Shaping a nanobody against Autophagy-related protein 8

Our target is Autophagy-related protein 8: MRSKFKDEHPFEKRKAEAERIRQKYNDRIPVICEKVEKSDIATIDKKKYLVPADLTVGQFVYVIRKRIKLSPEKAIFIFVDEVLPPTAALMSSIYEEHKDEDGFLYITYSGENTFGEAL

Our starting binder is a nanobody: QVQLVESGGGLVQPGGSLRLSCAASGINIRDYFMGWYRQAPGKQRELVARSSSDGDIYYADSVKGRFTISRDNDKSTVYLQMNSLKPEDTAVYYCNIIDAKLRGGFLGQSWGQGTQVTVSS

We number sequentially along each chain, without an antibody numbering scheme. The site on the target spans a helical face with Q59, F60, Y62, V63, K66 and R67, strand residues R28 and Y49 through P52, and loop residues including Y25, D54, L55 and T56. The binder starts with F33 against the helix, Y37 and R50 bonded to target D54, and CDR3 lying across helix and strands. Plausible as they may look, all the structures and binding effects here are only predictions.

We begin with D56S in CDR2 and G105E in CDR3, and predicted affinity stays about level. Binder D56 only grazed target T56 and Q59, and serine finds no steady partner. E105 keeps glycine's backbone hydrogen bond to target L50 and adds a salt bridge to K48, while binder L102 loses its backbone bond to R67. The changes may offset each other, and we keep the starting design.

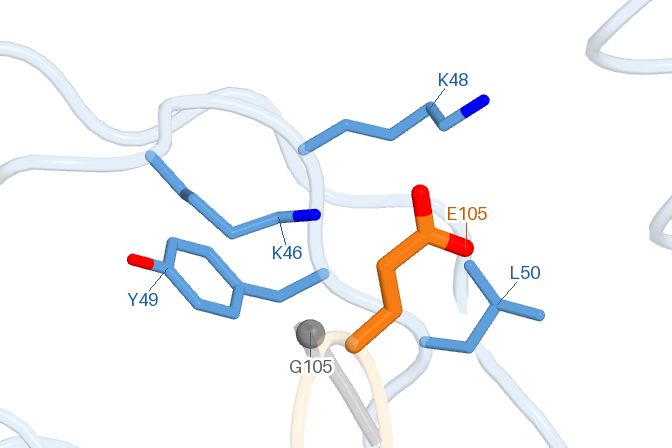
G105E near target K46, K48, Y49 and L50, with the old side chain gray, the new one orange and target residues blue. Each close-up shows one of several predicted models, with close polar atoms joined by dashes; only those that persist from model to model count as bonds in the text.

Next, R50Y in CDR2 and F106S in CDR3 render the binder far less potent in the prediction. R50 made a salt bridge to target D54 and hydrogen bonds to its backbone and to Q59, while F106 lay against Y25, R28 and L50. The variant has no reliable placement, so we cannot inspect new contacts or divide the blame.

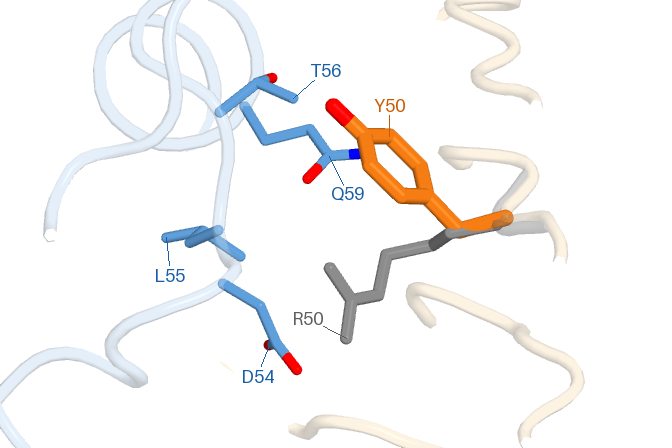
R50Y laid onto the earlier pose, near target D54, L55, T56 and Q59.

If the binder takes on D56N, its engagement with the target will likely be preserved. The neutral amide makes no lasting contact where aspartate brushed T56 and Q59, suggesting this charge matters little here. The running best is unchanged.

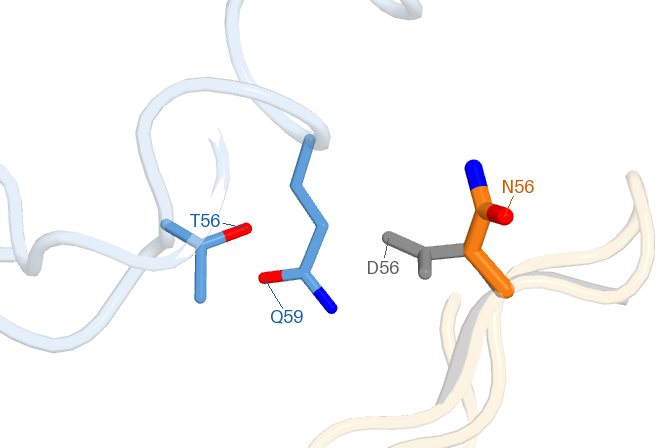
D56N beside target T56 and Q59.

With I98L in CDR3, we get a predicted gain in affinity. Both side chains rest on target P52, and binder F33 actually loses touch with L55. Leucine branches farther from the backbone and may fit the proline ring more comfortably, but the contacts do not explain the gain. This becomes the running best.

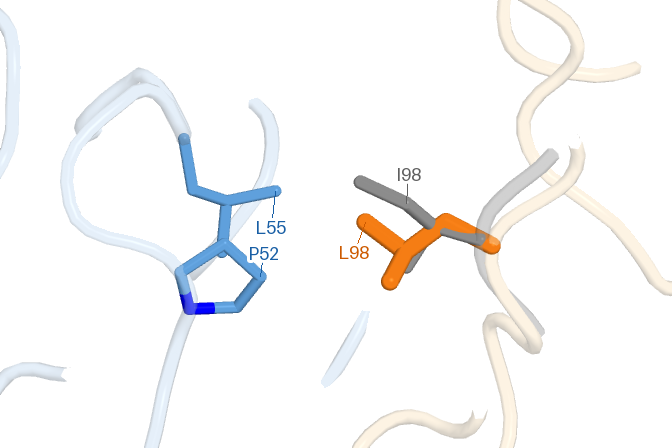
I98L beside target P52 and L55.

R50K, in the model, makes the binder much less potent. Arginine held both the side chain and backbone of target D54, and with lysine no dependable pose emerges. The positive charge survives, so we can infer that arginine's reach and its broad, hydrogen-bonding guanidinium group matter too.

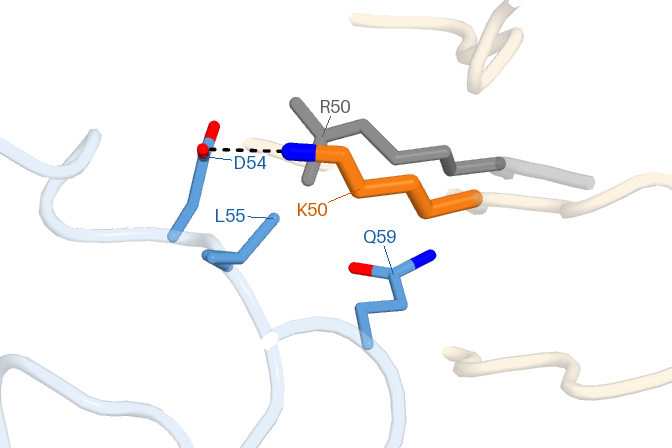
R50K near target D54, L55 and Q59.

Give the binder Q109Y in CDR3, and engagement is expected to suffer badly. Glutamine skimmed target D27 and R28, whereas tyrosine leans on P52 and hydrogen-bonds to D54, and binder F33 regains L55. These additions do not account for the loss, so new contacts alone are a poor guide.

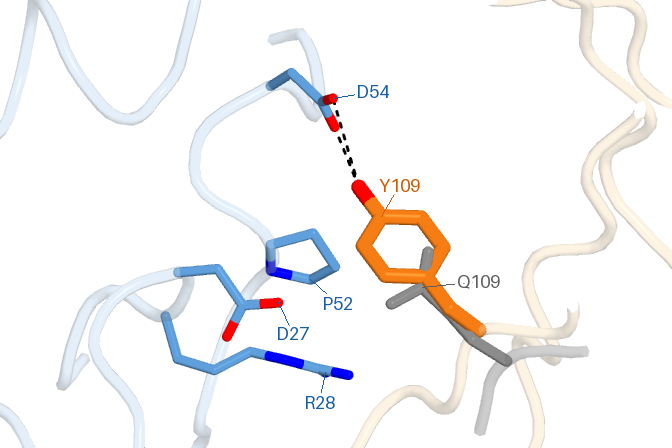
Q109Y among target D27, R28, P52 and D54.

Now we pair F33L in CDR1 with L102Y in CDR3, and predicted affinity falls. L33 keeps target Q59 and Y62 but does not reach V63. L102 sat against Y49 and V63 with a backbone bond to R67, while tyrosine merely brushes R67. Both edits give up hydrophobic contact, and neighbors' new contacts apparently do not compensate.

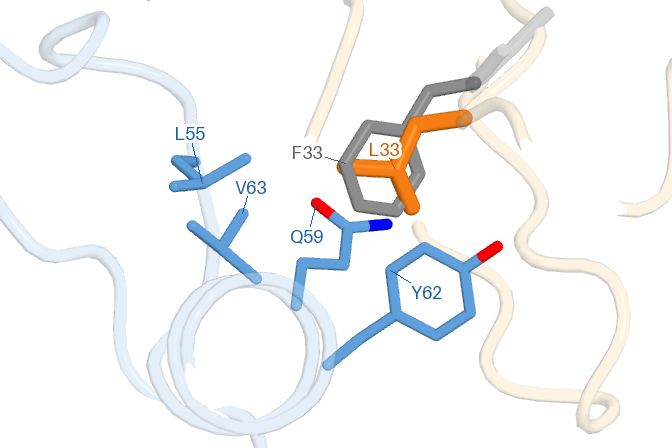
F33L facing target L55, Q59, Y62 and V63.

F33L with K101N in CDR3 renders the binder less potent, as modelled. Again L33 misses target V63. The long lysine lay along K66, whereas asparagine only grazes K66 and R67, and binder L102 also loses V63. The shared F33L is a suspect, though we have not isolated it.

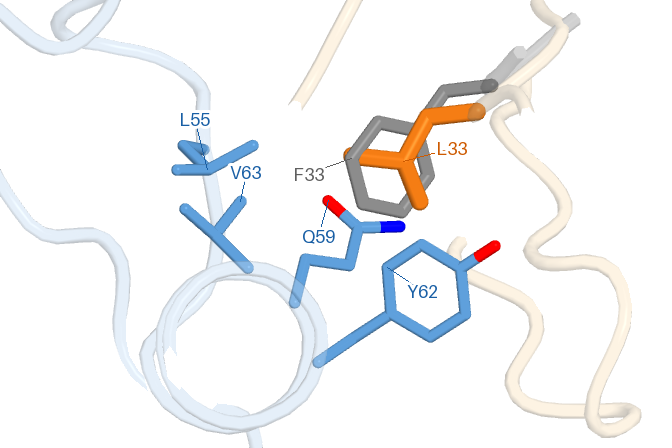
F33L shown with target L55, Q59, Y62 and V63.

If the binder takes on F33Y and L102Y, engagement will likely be severely impaired. Y33 keeps target Q59 and Y62 but loses V63, and Y102 trades Y49 and V63 for K46 and R67. Binder S53 and A100 lose hold of Y62. Perhaps these larger, more polar side chains fit poorly around the hydrophobic V63.

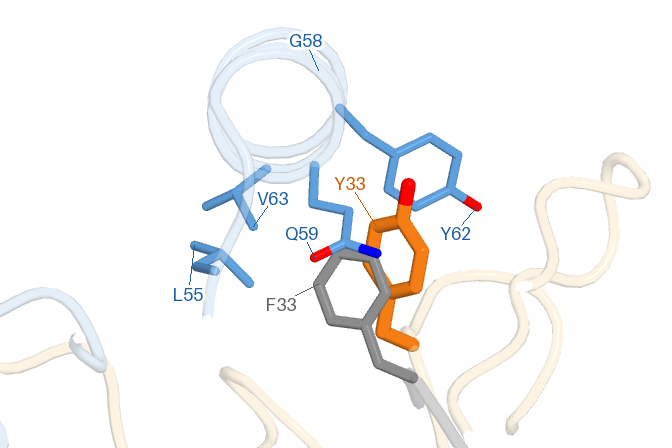
F33Y near target L55, Q59, Y62 and V63.

For F106H with Q109S, both in CDR3, the prediction is a loss of affinity. Histidine retains target L50 but gives up Y25 and R28, and serine, like glutamine, hardly meets the target. The smaller ring covers less surface, but either edit could be responsible.

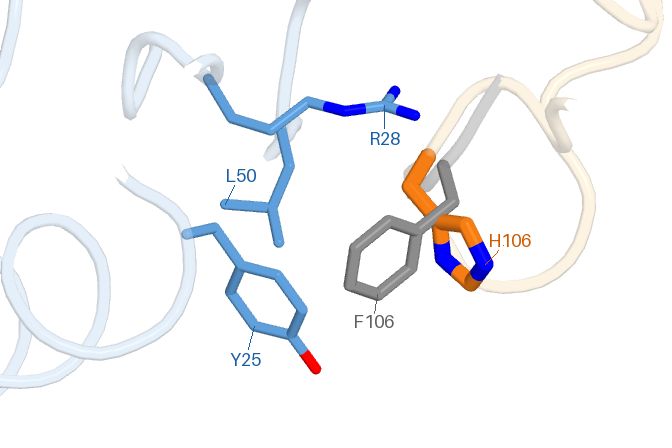
F106H beside target Y25, R28 and L50.

R50W leaves the binder less potent by prediction. Tryptophan lies against target Q59 and Y62, abandoning arginine's bonds to D54, and the pose shifts. Binder Y37 switches from D54 to Q59, while framework R45 takes up a salt bridge with D54. That substitute may soften the loss.

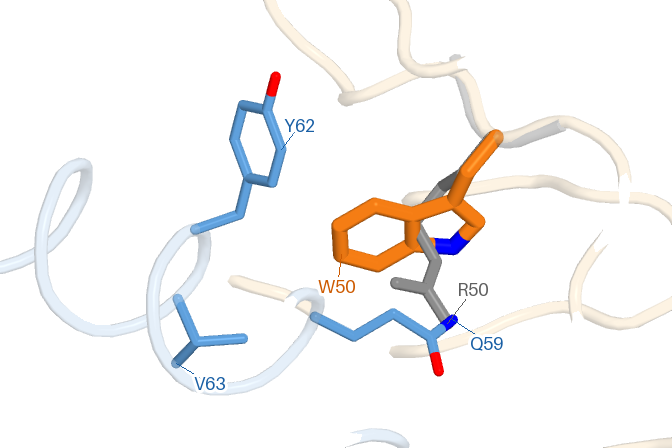
R50W near target Q59, Y62 and V63, with the old binder laid onto the new pose.

With R50V and G105L together, engagement is expected to weaken sharply. No trustworthy pose remains. Valine cannot reproduce arginine's bonds to target D54, and leucine adds bulk where glycine's backbone met L50. The earlier single edits make position 50 a likely contributor.

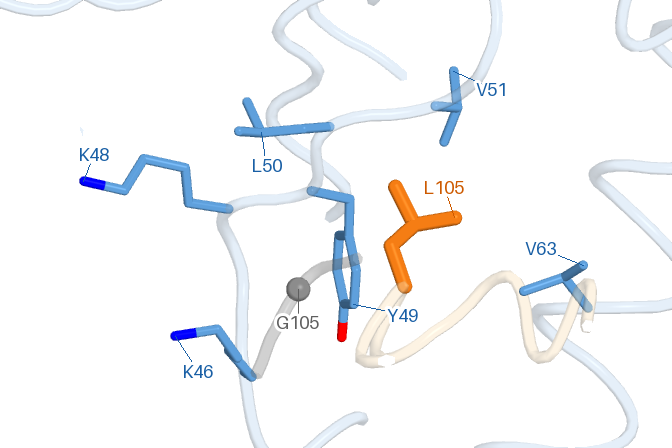
G105L laid onto the earlier pose, near target K48, Y49, L50 and V51.

Our next design combines Y58L in CDR2 with F106D in CDR3, and predicted affinity rises. L58 touches target T56 as tyrosine did. D106 gives up the ring's contacts with Y25 and L50 and only skims R28. Around it, CDR3 rearranges: G105 loses its backbone bond to target L50, K101 takes over the backbone bond to R67 from L102, and L102 now touches Y49, V51, F60 and V63. That fuller hydrophobic seating may be the benefit. Both edits join I98L in the running best.

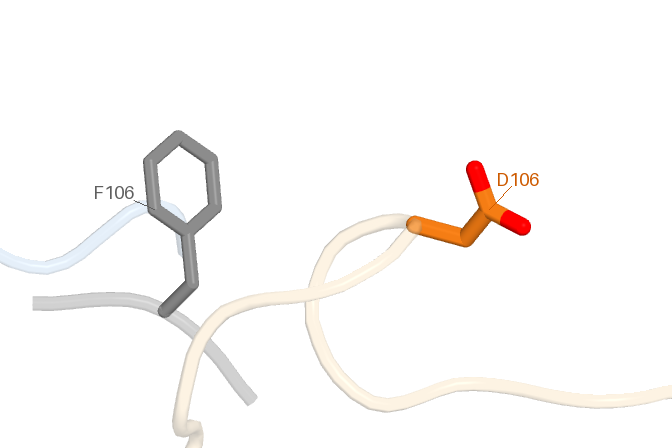
F106D with the old binder laid onto the new pose and no target residue close enough to draw.

L102Y on its own renders this binder far less potent in the model. Leucine nestled among target Y49, V51, F60 and V63, and tyrosine yields no convincing pose. A rigid ring with a hydroxyl probably suits that hydrophobic pocket poorly, consistent with both earlier designs carrying Y102.

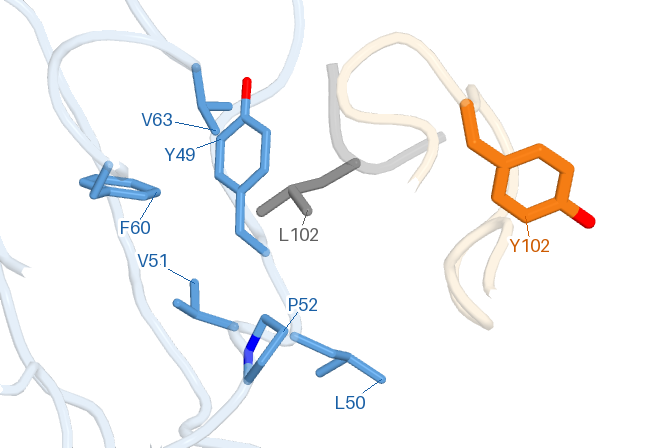
L102Y laid onto the earlier pose, among target Y49, V51, F60 and V63.

If the binder takes on D54E in CDR2 and A100I in CDR3, engagement will likely drop steeply. Both positions keep target Y62, with E54 adding a salt bridge to K66 and I100 adding V63 and K66. But binder K101 loses its side-by-side contact with K66 and R67, and L102 loses V51. The extra bulk may dislodge the loop.

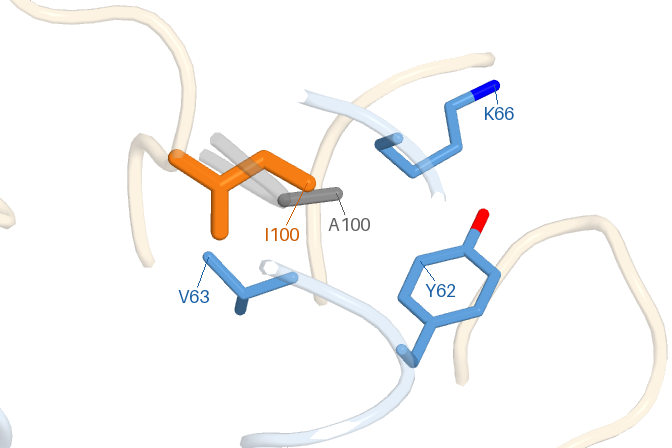
A100I against target Y62, V63 and K66.

The reversion D106F brings a large predicted loss of affinity. Where aspartate only skimmed R28, the ring recovers target Y25, R28 and L50, and binder G105 again bonds to L50. Meanwhile K101 loses K66 and its backbone bond to R67. This single edit shows that aspartate is favored here, perhaps through the loop arrangement it allows. Simply shedding ring contacts may not suffice, given the H106 design.

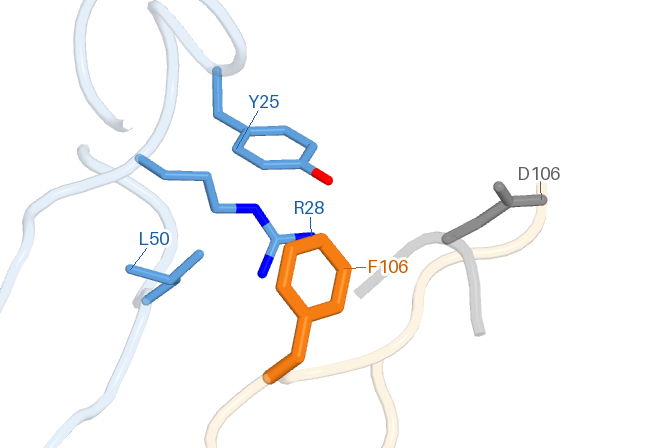
D106F near target Y25, R28 and L50, with the old binder laid onto the new pose.

D56N and L58Y, both in CDR2, render the binder more potent in the prediction. Position 56 still only brushes target Q59, and Y58 rests on T56 as leucine did, so these contacts offer little explanation. D56N made no clear difference earlier, which hints at the tyrosine, but the background has changed. We carry both into the running best.

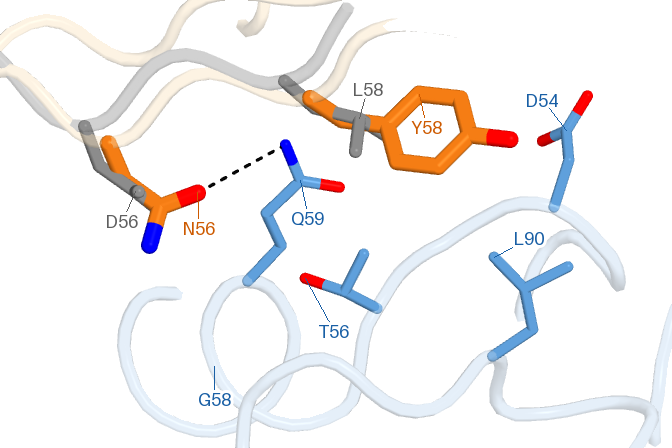
L58Y and D56N near target D54, T56, Q59 and L90.

Should the binder take on L102V, engagement is expected to be greatly impaired. Leucine by now touches target Y49, V51, P52, F60 and V63, while valine keeps only Y49 and V63, plus a backbone bond to R67. It seems too short to fill the pocket, and a new salt bridge from binder D106 to R28 does not rescue it.

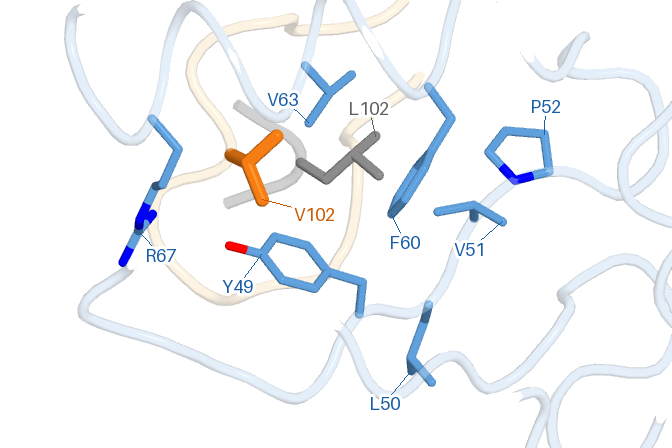
L102V among target Y49, V51, P52, F60, V63 and R67.

R50W with L102W gives a steep fall in predicted affinity. The arginine bonded to target D54 and the leucine in the pocket are both replaced by bulky rings, and no credible pose results. Both edits plausibly contribute.

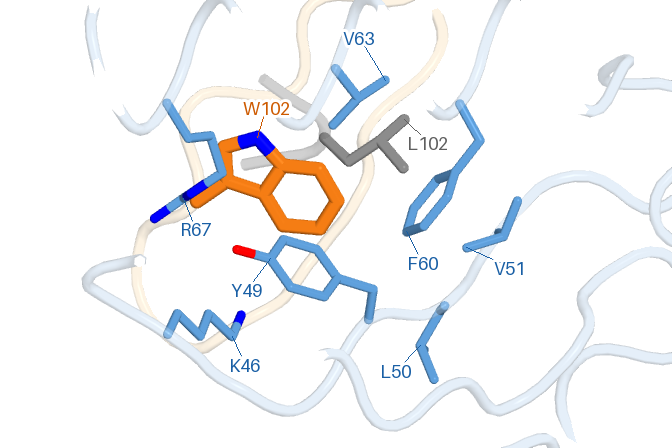
L102W laid onto the earlier pose, near target Y49, V51, F60 and V63.

Our best design overall therefore carries D56N, I98L and F106D, with Y58 restored. It has a confidently modelled interface and is predicted to bind far better than the start: QVQLVESGGGLVQPGGSLRLSCAASGINIRDYFMGWYRQAPGKQRELVARSSSDGNIYYADSVKGRFTISRDNDKSTVYLQMNSLKPEDTAVYYCNILDAKLRGGDLGQSWGQGTQVTVSS

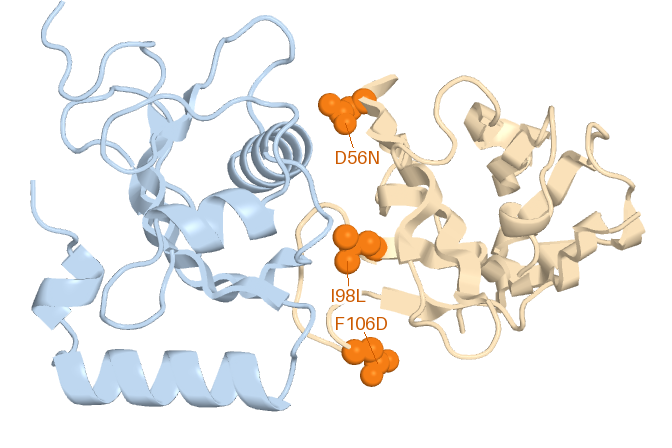
The final complex, with the target pale blue, the binder pale orange and side chains that differ from the start as orange spheres.

So what does this target want? The predictions favor arginine at binder position 50, holding target D54 alongside Y37, and leucine at 102, filling the pocket of Y49, V51, P52, F60 and V63. They favor leucine at 98 over P52, and aspartate rather than phenylalanine at 106. On evidence from paired edits, they also favor keeping F33, a small A100 and a long K101 against the helix, and Y58 against T56, while position 56 appears tolerant. They argue against replacing R50, even with lysine, against valine or aromatic rings at 102, and against tyrosine at 109. Above all, they caution against adding contacts that cost CDR3 its fit in the pocket and along K66 and R67.